Designing a nanobody against bacterial 3-oxoacyl-[acyl-carrier protein] reductase

Target, 3-oxoacyl-[acyl-carrier protein] reductase: MDLNLKDKVVLITGSTGGIGAAVSKAFAKEGSKLALFAFKQEELDEFIPTLGLDDSQVRGYVADVTNEEQMKEQVEKVVSDFGGIDVVVPNAGINGDFAETKDADIENWKKTFEVNVYGVLFTMKYTIPHLLKKGKGSIVTLASEGAYVGSAGMGHYCASKHAVAGLVKSAAHELGSKGIHCNYIAPSAVDTDMMRRIEKNTFGDSKTPEEAERFFADATLDKRYAKPEEVAAAVVYLASDVASHIMGWGIRIDGGKHIQ

Starting nanobody and first template, numbered sequentially: QVQLQESGGGLVQAGGSLRLSCAASGTLKNVLLRGWYRQAPGKEREFVAAIFFNGKLAYADSVKGRFTISRDNAKNTVYLQMNSLKPEDTAVYYCAVIKFDWTRDEFTSYWGQGTQVTVSS

All structures and effects on binding here are a computational model's best guesses, not measurements.

1. Problem: In the binder, Asn30 hydrogen-bonds to target Asp97 and Phe98, Phe53 rests on target Phe98 and Met154, and Thr103 has no steady partner. Can N30S/F53Y/T103D be regarded as beneficial? Solution: Yes, it is predicted to be, and this design becomes the template. Ser30 makes less contact, Tyr53 keeps the same partners, and Asp103 meets target Ile94 and hydrogen-bonds to the backbone of Asn95 and Gly96. These bonds may explain the gain, though no mutation is tested alone.

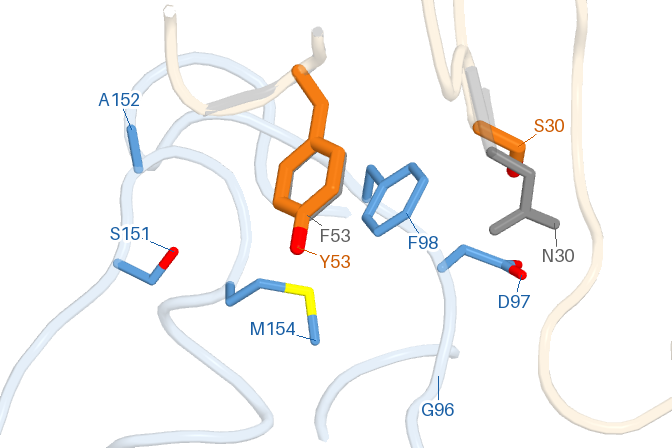
F53Y and N30S near target Asp97, Phe98 and Met154, with old side chains gray, new ones orange and target residues blue. Only one of the repeated predictions is pictured each time, with dashes for its possible hydrogen bonds; the text follows the consensus of the predictions, so the two can differ.

2. Problem: Binder Leu32, in CDR1, leans on target Phe98, while binder Leu57 grazes target Phe215. If L32G/L57Y were the only difference from the template, would binding remain the same? Solution: No, it is predicted to decrease sharply. Gly32 has no lasting contact, and Tyr57 still only grazes its neighbor. Glycine probably both removes hydrophobic packing and loosens the loop, although the tyrosine may share the blame.

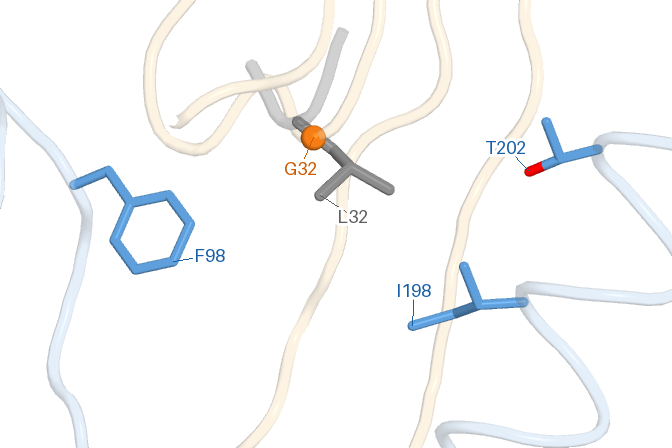
L32G near target Phe98, Ile198 and Thr202.

3. Problem: In the binder's CDR2, Phe52 sits against target Thr202, Phe215 and Phe216, and Tyr53 against target Phe98 and Met154. Characterize the effect of F52E/Y53I. Solution: Unfavorable: predicted binding suffers greatly. Glu52 only brushes target Phe216, and Ile53 loses steady contact. A carboxylate likely suits this aromatic patch poorly, and isoleucine may lack the ring's reach.

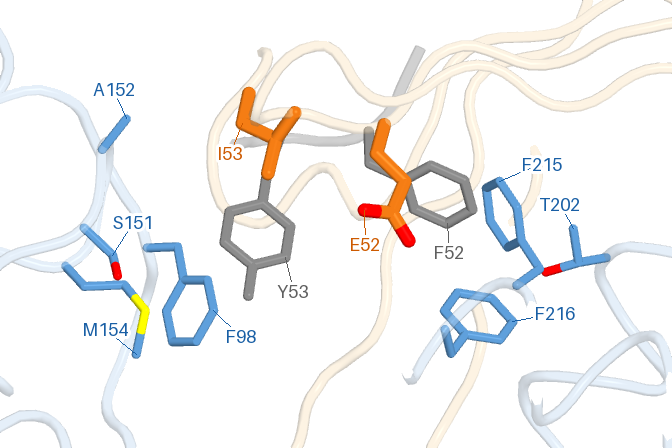
F52E/Y53I near target Phe98, Met154, Phe215 and Phe216.

4. Problem: Binder Leu33 lies against target Thr202. Does L33N reduce how well the binder holds on? Solution: Yes, the modelled hold is reduced, even though Asn33 hydrogen-bonds to that threonine. A polar group must shed water to enter an interface, and the new bond probably fails to repay both that cost and the lost leucine packing.

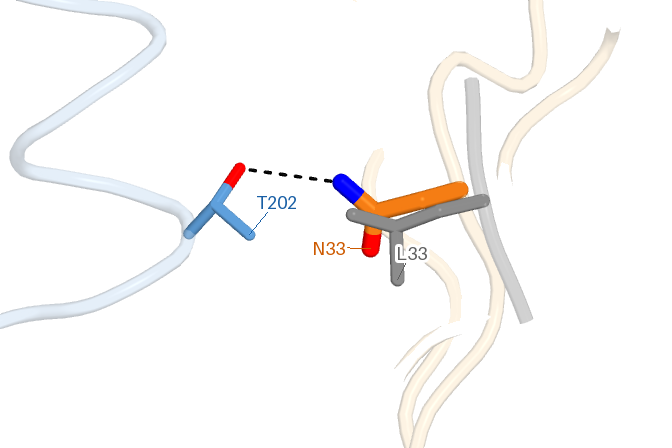
L33N beside target Thr202.

5. Problem: Binder Leu33 contacts target Thr202, while binder Asn54 skims target Ser151 and Ala152, and binder Leu57 skims target Phe215. Assuming L33E/N54T/L57Y were built, would it beat the template? Solution: Probably not; it is predicted to fall far short. The binder cannot be placed reliably, so no contacts explain the result. Burying a charge at position 33 is one possible cause.

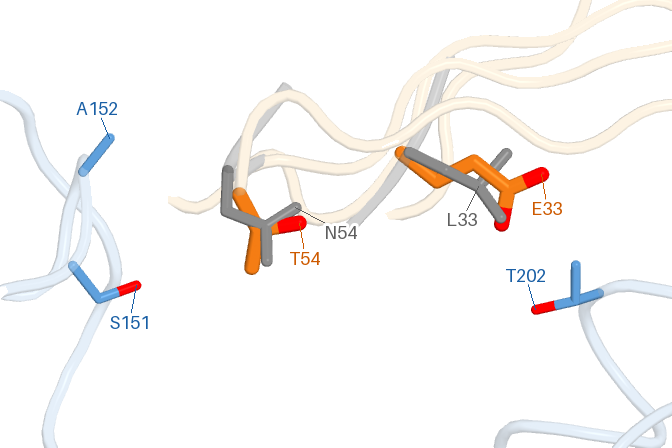
N54T and L33E, laid onto the template's pose, near target Ser151, Ala152 and Thr202.

6. Problem: In the binder's CDR3, Asp103 touches target Ile94 and bonds to the backbone of Asn95 and Gly96, while binder Asp105 forms a salt bridge with target Arg197. Tell me if D103L/D105Y compromises binding. Solution: Yes, predicted binding is compromised. Leu103 rests on target Ile94 and Gly96, and Tyr105 on target Met194, with a backbone hydrogen bond to Arg197. This packing apparently cannot replace the aspartates' polar interactions.

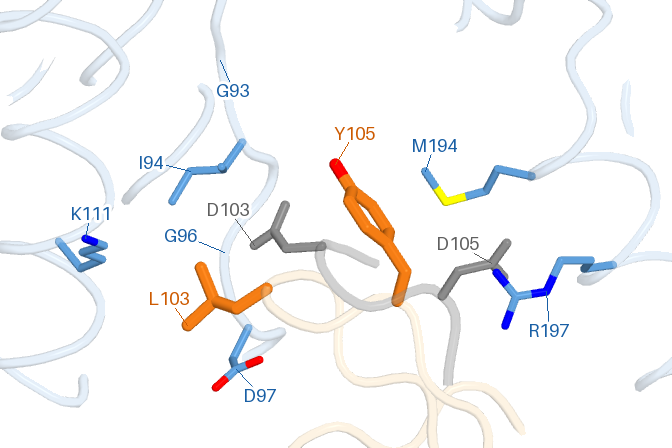
D103L/D105Y near target Ile94, Gly96, Met194 and Arg197.

7. Problem: Binder Phe52 contacts target Thr202, Phe215 and Phe216, and binder Tyr53 covers target Phe98 and Met154. Binder Lys56 bonds to the backbone of target Phe215 and pairs with Asp218. Can F52Y/Y53S/K56R be regarded as beneficial? Solution: No, it is predicted to be highly detrimental. Tyr52 adds a hydrogen bond to target Thr202 and Arg56 preserves the lysine's contacts, but Ser53 loses target Met154. The missing ring is a plausible cause, as is burial of the new hydroxyl at 52.

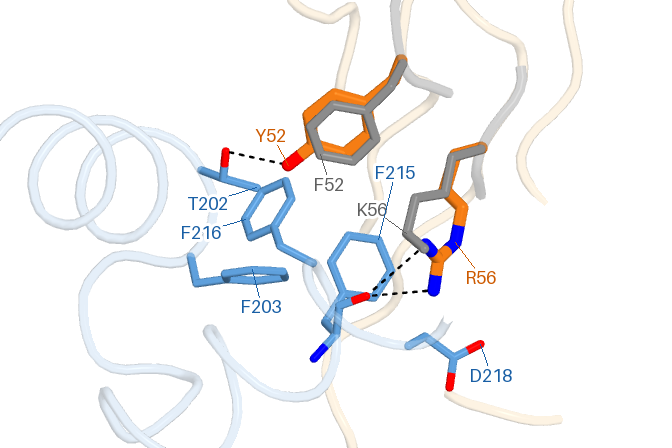
F52Y and K56R near target Thr202, Phe215, Phe216 and Asp218.

8. Problem: Binder Leu57 grazes target Phe215, and binder Ala58 nestles against target Phe203 and Phe215. If L57Y/A58Y were the only change, would binding remain the same? Solution: No, it is expected to fall steeply. Tyr57 has no stable contact, Tyr58 keeps only target Phe215, and binder Phe47 and Lys56 lose hydrogen bonds. Position 58 seems too cramped for a ring.

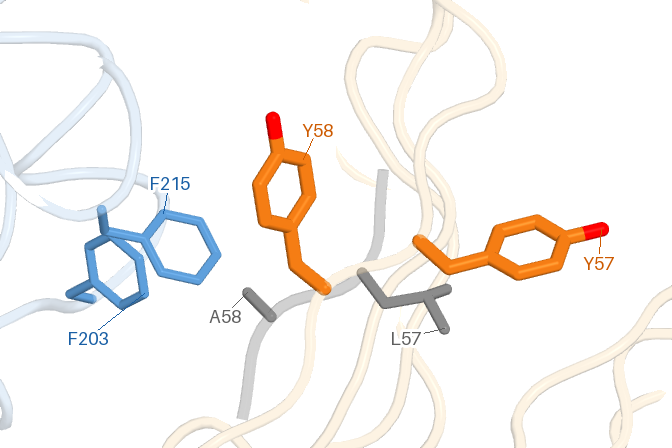
L57Y/A58Y near target Phe203 and Phe215.

9. Problem: Binder Leu33 rests on target Thr202, and binder Asp105 pairs with target Arg197. Characterize the effect of L33Y/D105N. Solution: Unfavorable: computed binding suffers. Tyr33 keeps the threonine contact and hydrogen-bonds to target Asn201. Asn105 touches target Met194 and hydrogen-bonds to Arg197, but cannot form a salt bridge. The lost charge, or the extra bulk at 33, may outweigh the added bonds.

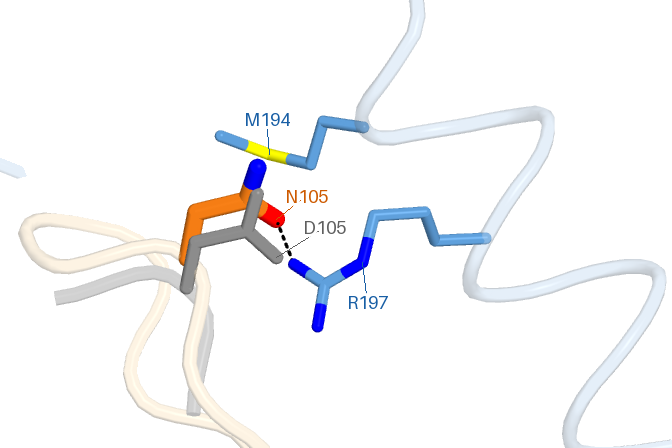
D105N near target Met194 and Arg197.

10. Problem: In the binder, Ser30 brushes target Asp97 and Phe98, Asp105 pairs with target Arg197, and Phe107 lies along the target helix at Arg197, Ile198 and Asn201. Does S30Y/D105P/F107Y loosen the binder's hold? Solution: Yes, the predicted hold is greatly reduced. The binder shifts: Tyr30 spreads over the target loop around Phe98, Pro105 loses contact, and Tyr107 moves to target Asn95, Phe98 and Ile198. Giving up the grip on target Arg197 probably costs more than these contacts return.

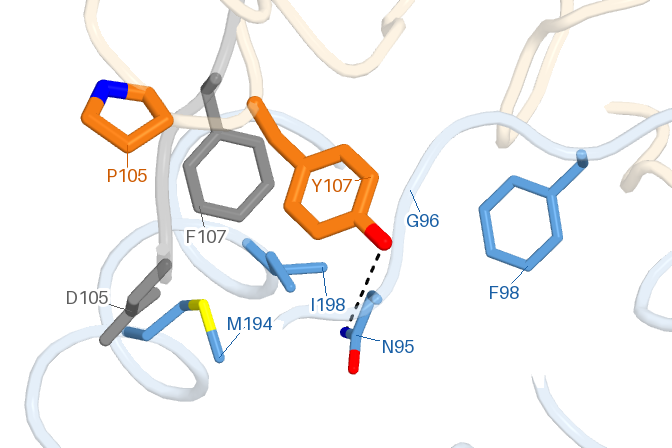
F107Y and D105P, with the old binder laid onto the new pose, near target Asn95, Phe98 and Ile198.

11. Problem: Binder Asn54 skims target Ser151 and Ala152, binder Trp102 touches target Asn95, Phe98, Met194 and Ile198, and binder Asp103 bonds to the target backbone at Asn95 and Gly96. Assuming N54V/W102F/D103S were built, would it beat the template? Solution: Probably not; it is predicted to fall short. Val54 stays peripheral and Phe102 retains much of the packing, but Ser103 merely brushes target Asp97. Losing the aspartate's hydrogen bonds is a likely contributor.

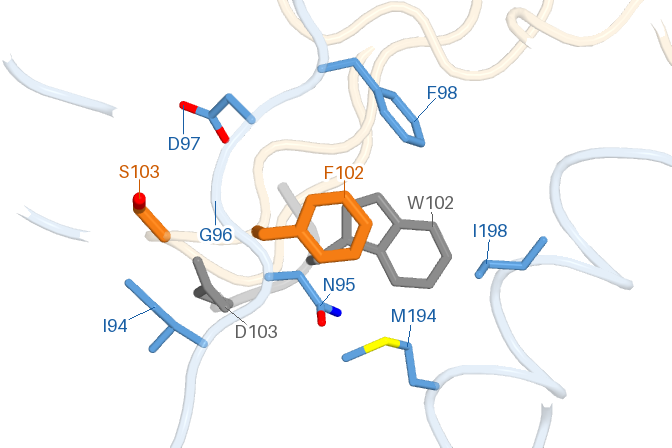
W102F and D103S near target Asn95, Gly96, Asp97 and Phe98.

12. Problem: Binder Trp102 spans the target's loop residues Asn95 and Phe98 and its helix residues Met194 and Ile198. Tell me if W102S compromises binding. Solution: It doesn't; it strengthens predicted binding, and this design becomes the template. Ser102 hydrogen-bonds to target Asp97 and the backbone of Gly96, while binder Asp103 trades target Ile94 and Asn95 for Lys111. This polar stretch of loop seems better served by a small hydrogen-bonding partner than by a large ring.

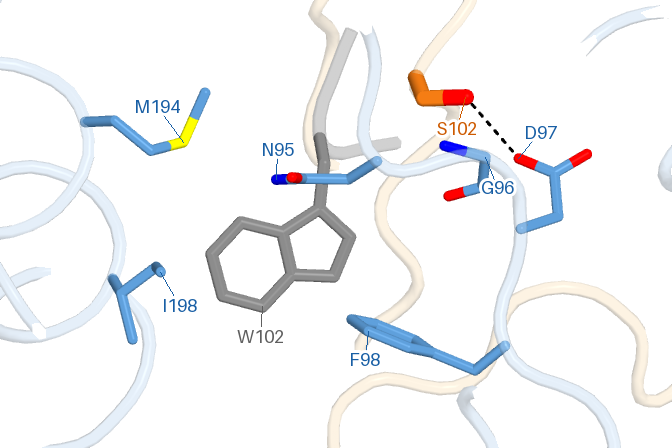
W102S near target Asn95, Gly96, Asp97 and Phe98.

13. Problem: Binder Phe52 sits against target Thr202, Phe215 and Phe216. Can F52L be regarded as beneficial? Solution: No, it is predicted to be roughly inconsequential, and the template keeps phenylalanine. Leu52 loses the threonine but still meets both target rings, suggesting that hydrophobic bulk matters more here than aromaticity.

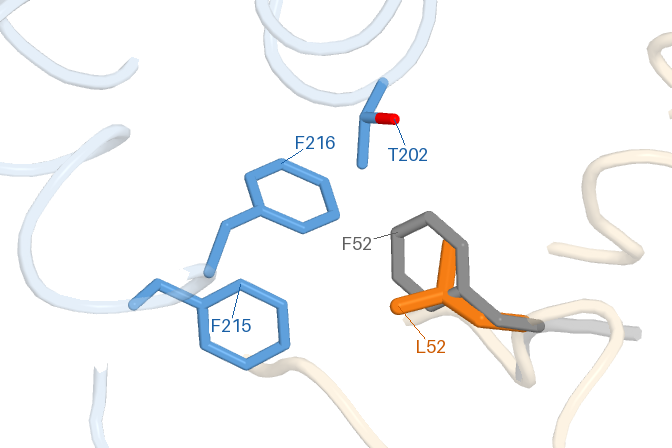
F52L near target Thr202, Phe215 and Phe216.

14. Problem: Binder Lys56 lies on target Phe215 and pairs with Asp218, while binder Phe100 touches target Met194. If K56R/F100Y were the only difference, would binding remain the same? Solution: No, it is predicted to increase, and both mutations join the template. Arg56 keeps the lysine's contacts and restores a hydrogen bond to the backbone of target Phe215. Tyr100 reaches target Phe98 as well as Met194. Either could supply the gain, and arginine now looks an unlikely culprit in design 7.

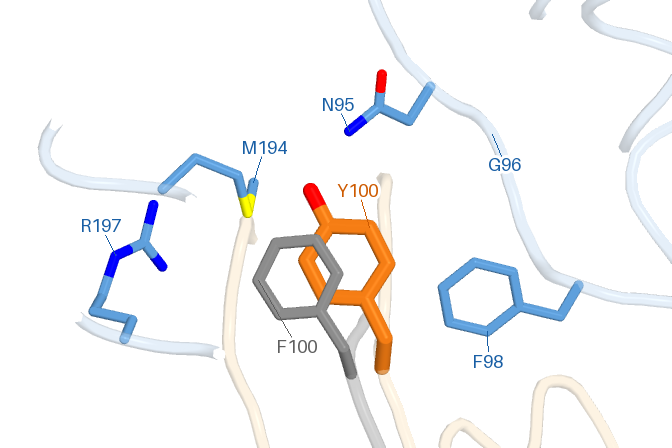
F100Y near target Phe98, Met194 and Arg197.

15. Problem: Binder Phe107 fits against target Met194, Arg197, Ile198 and Asn201. Characterize the effect of F107W. Solution: Unfavorable: modelled binding suffers badly. Trp107 keeps these partners except the methionine, and binder Ser30 loses its hydrogen bonds to the backbone of target Phe98. The larger ring may disturb the fit of neighboring loops, though the contacts only partly explain so large a drop.

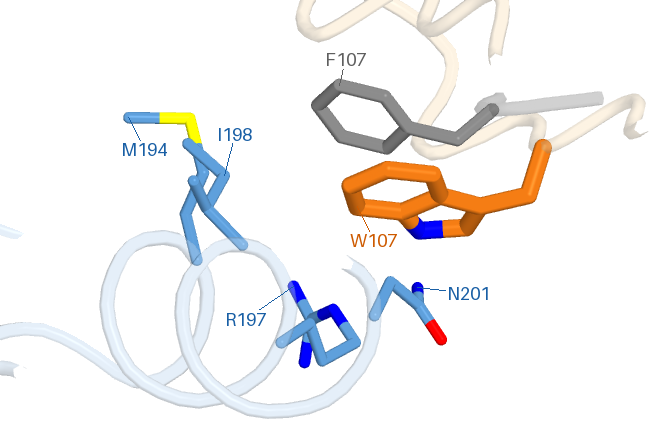
F107W near target Met194, Arg197, Ile198 and Asn201.

16. Problem: Binder Tyr53 covers target Phe98, Gly153 and Met154, and binder Ala58 abuts target Phe203 and Phe215. May I ask whether Y53V/A58D reduces the binder's hold? Solution: Yes, the expected hold is much weaker. Valine reaches only target Phe98, and aspartate loses target Phe203 while gaining a salt bridge to Lys207. That pairing probably cannot offset the lost packing and a charge beside aromatic rings.

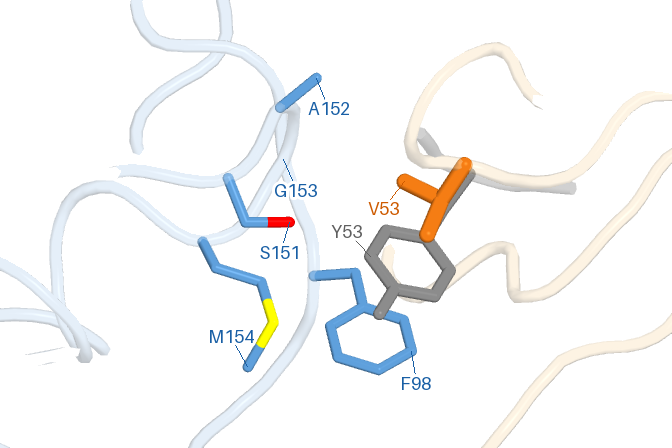
Y53V near target Phe98, Gly153 and Met154.

17. Problem: In the binder, Leu33 touches target Thr202, Leu57 grazes target Phe215, and Phe107 lines the target helix from Met194 to Asn201. Assuming L33P/L57D/F107N were built, would it beat the template? Solution: Probably not; it is predicted to fall far short. The pose moves, Pro33 loses contact, Asp57 stays marginal, and Asn107 offers only a hydrogen bond to target Asn201. Removing hydrophobic support along the helix is the likely reason.

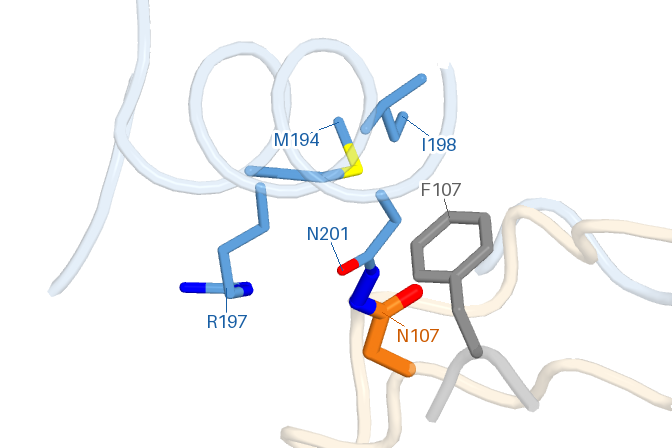
F107N near target Met194, Arg197, Ile198 and Asn201.

The best overall is design 14, which carries N30S/F53Y/K56R/F100Y/W102S/T103D and is predicted to bind far better than the starting nanobody.

Final sequence: QVQLQESGGGLVQAGGSLRLSCAASGTLKSVLLRGWYRQAPGKEREFVAAIFYNGRLAYADSVKGRFTISRDNAKNTVYLQMNSLKPEDTAVYYCAVIKYDSDRDEFTSYWGQGTQVTVSS

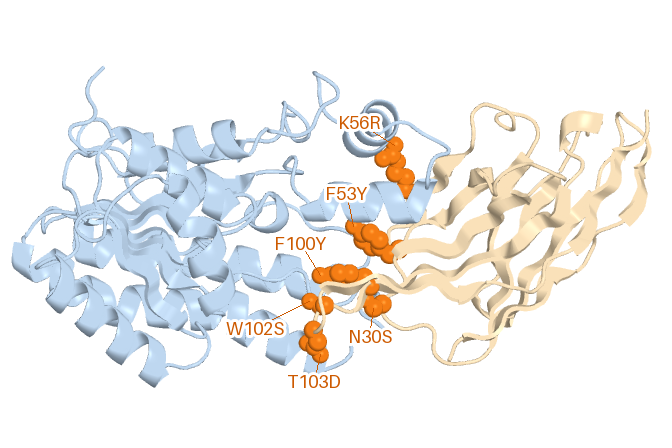
The final complex, with the target pale blue, the binder pale orange and side chains that differ from the start as orange spheres.

The predictions favor well-fitted hydrophobic side chains along the target's helices. On the binder, that means Phe107 against target Met194 to Asn201, Leu33 against target Thr202, phenylalanine or leucine at 52 against target Phe215 and Phe216, and a small Ala58 beside target Phe203. Binder Leu32, Tyr53 and Tyr100 gather around target Phe98.

Around this core, they favor matched polar partners on the binder: Ser102 for target Gly96 and Asp97, Ser30 for the backbone of target Phe98, and salt bridges from Arg56, Asp103 and Asp105 to target Asp218, Lys111 and Arg197, respectively.

Single mutations argue against asparagine at binder position 33 and tryptophan at 102 or 107. Combined mutations suggest, less certainly, avoiding glycine at 32, acids at 52 or 58, bulk at 58, and loss of the ring at 53 or the aspartates at 103 and 105. In these models, a new hydrogen bond or salt bridge seldom makes up for disturbed packing on the helices.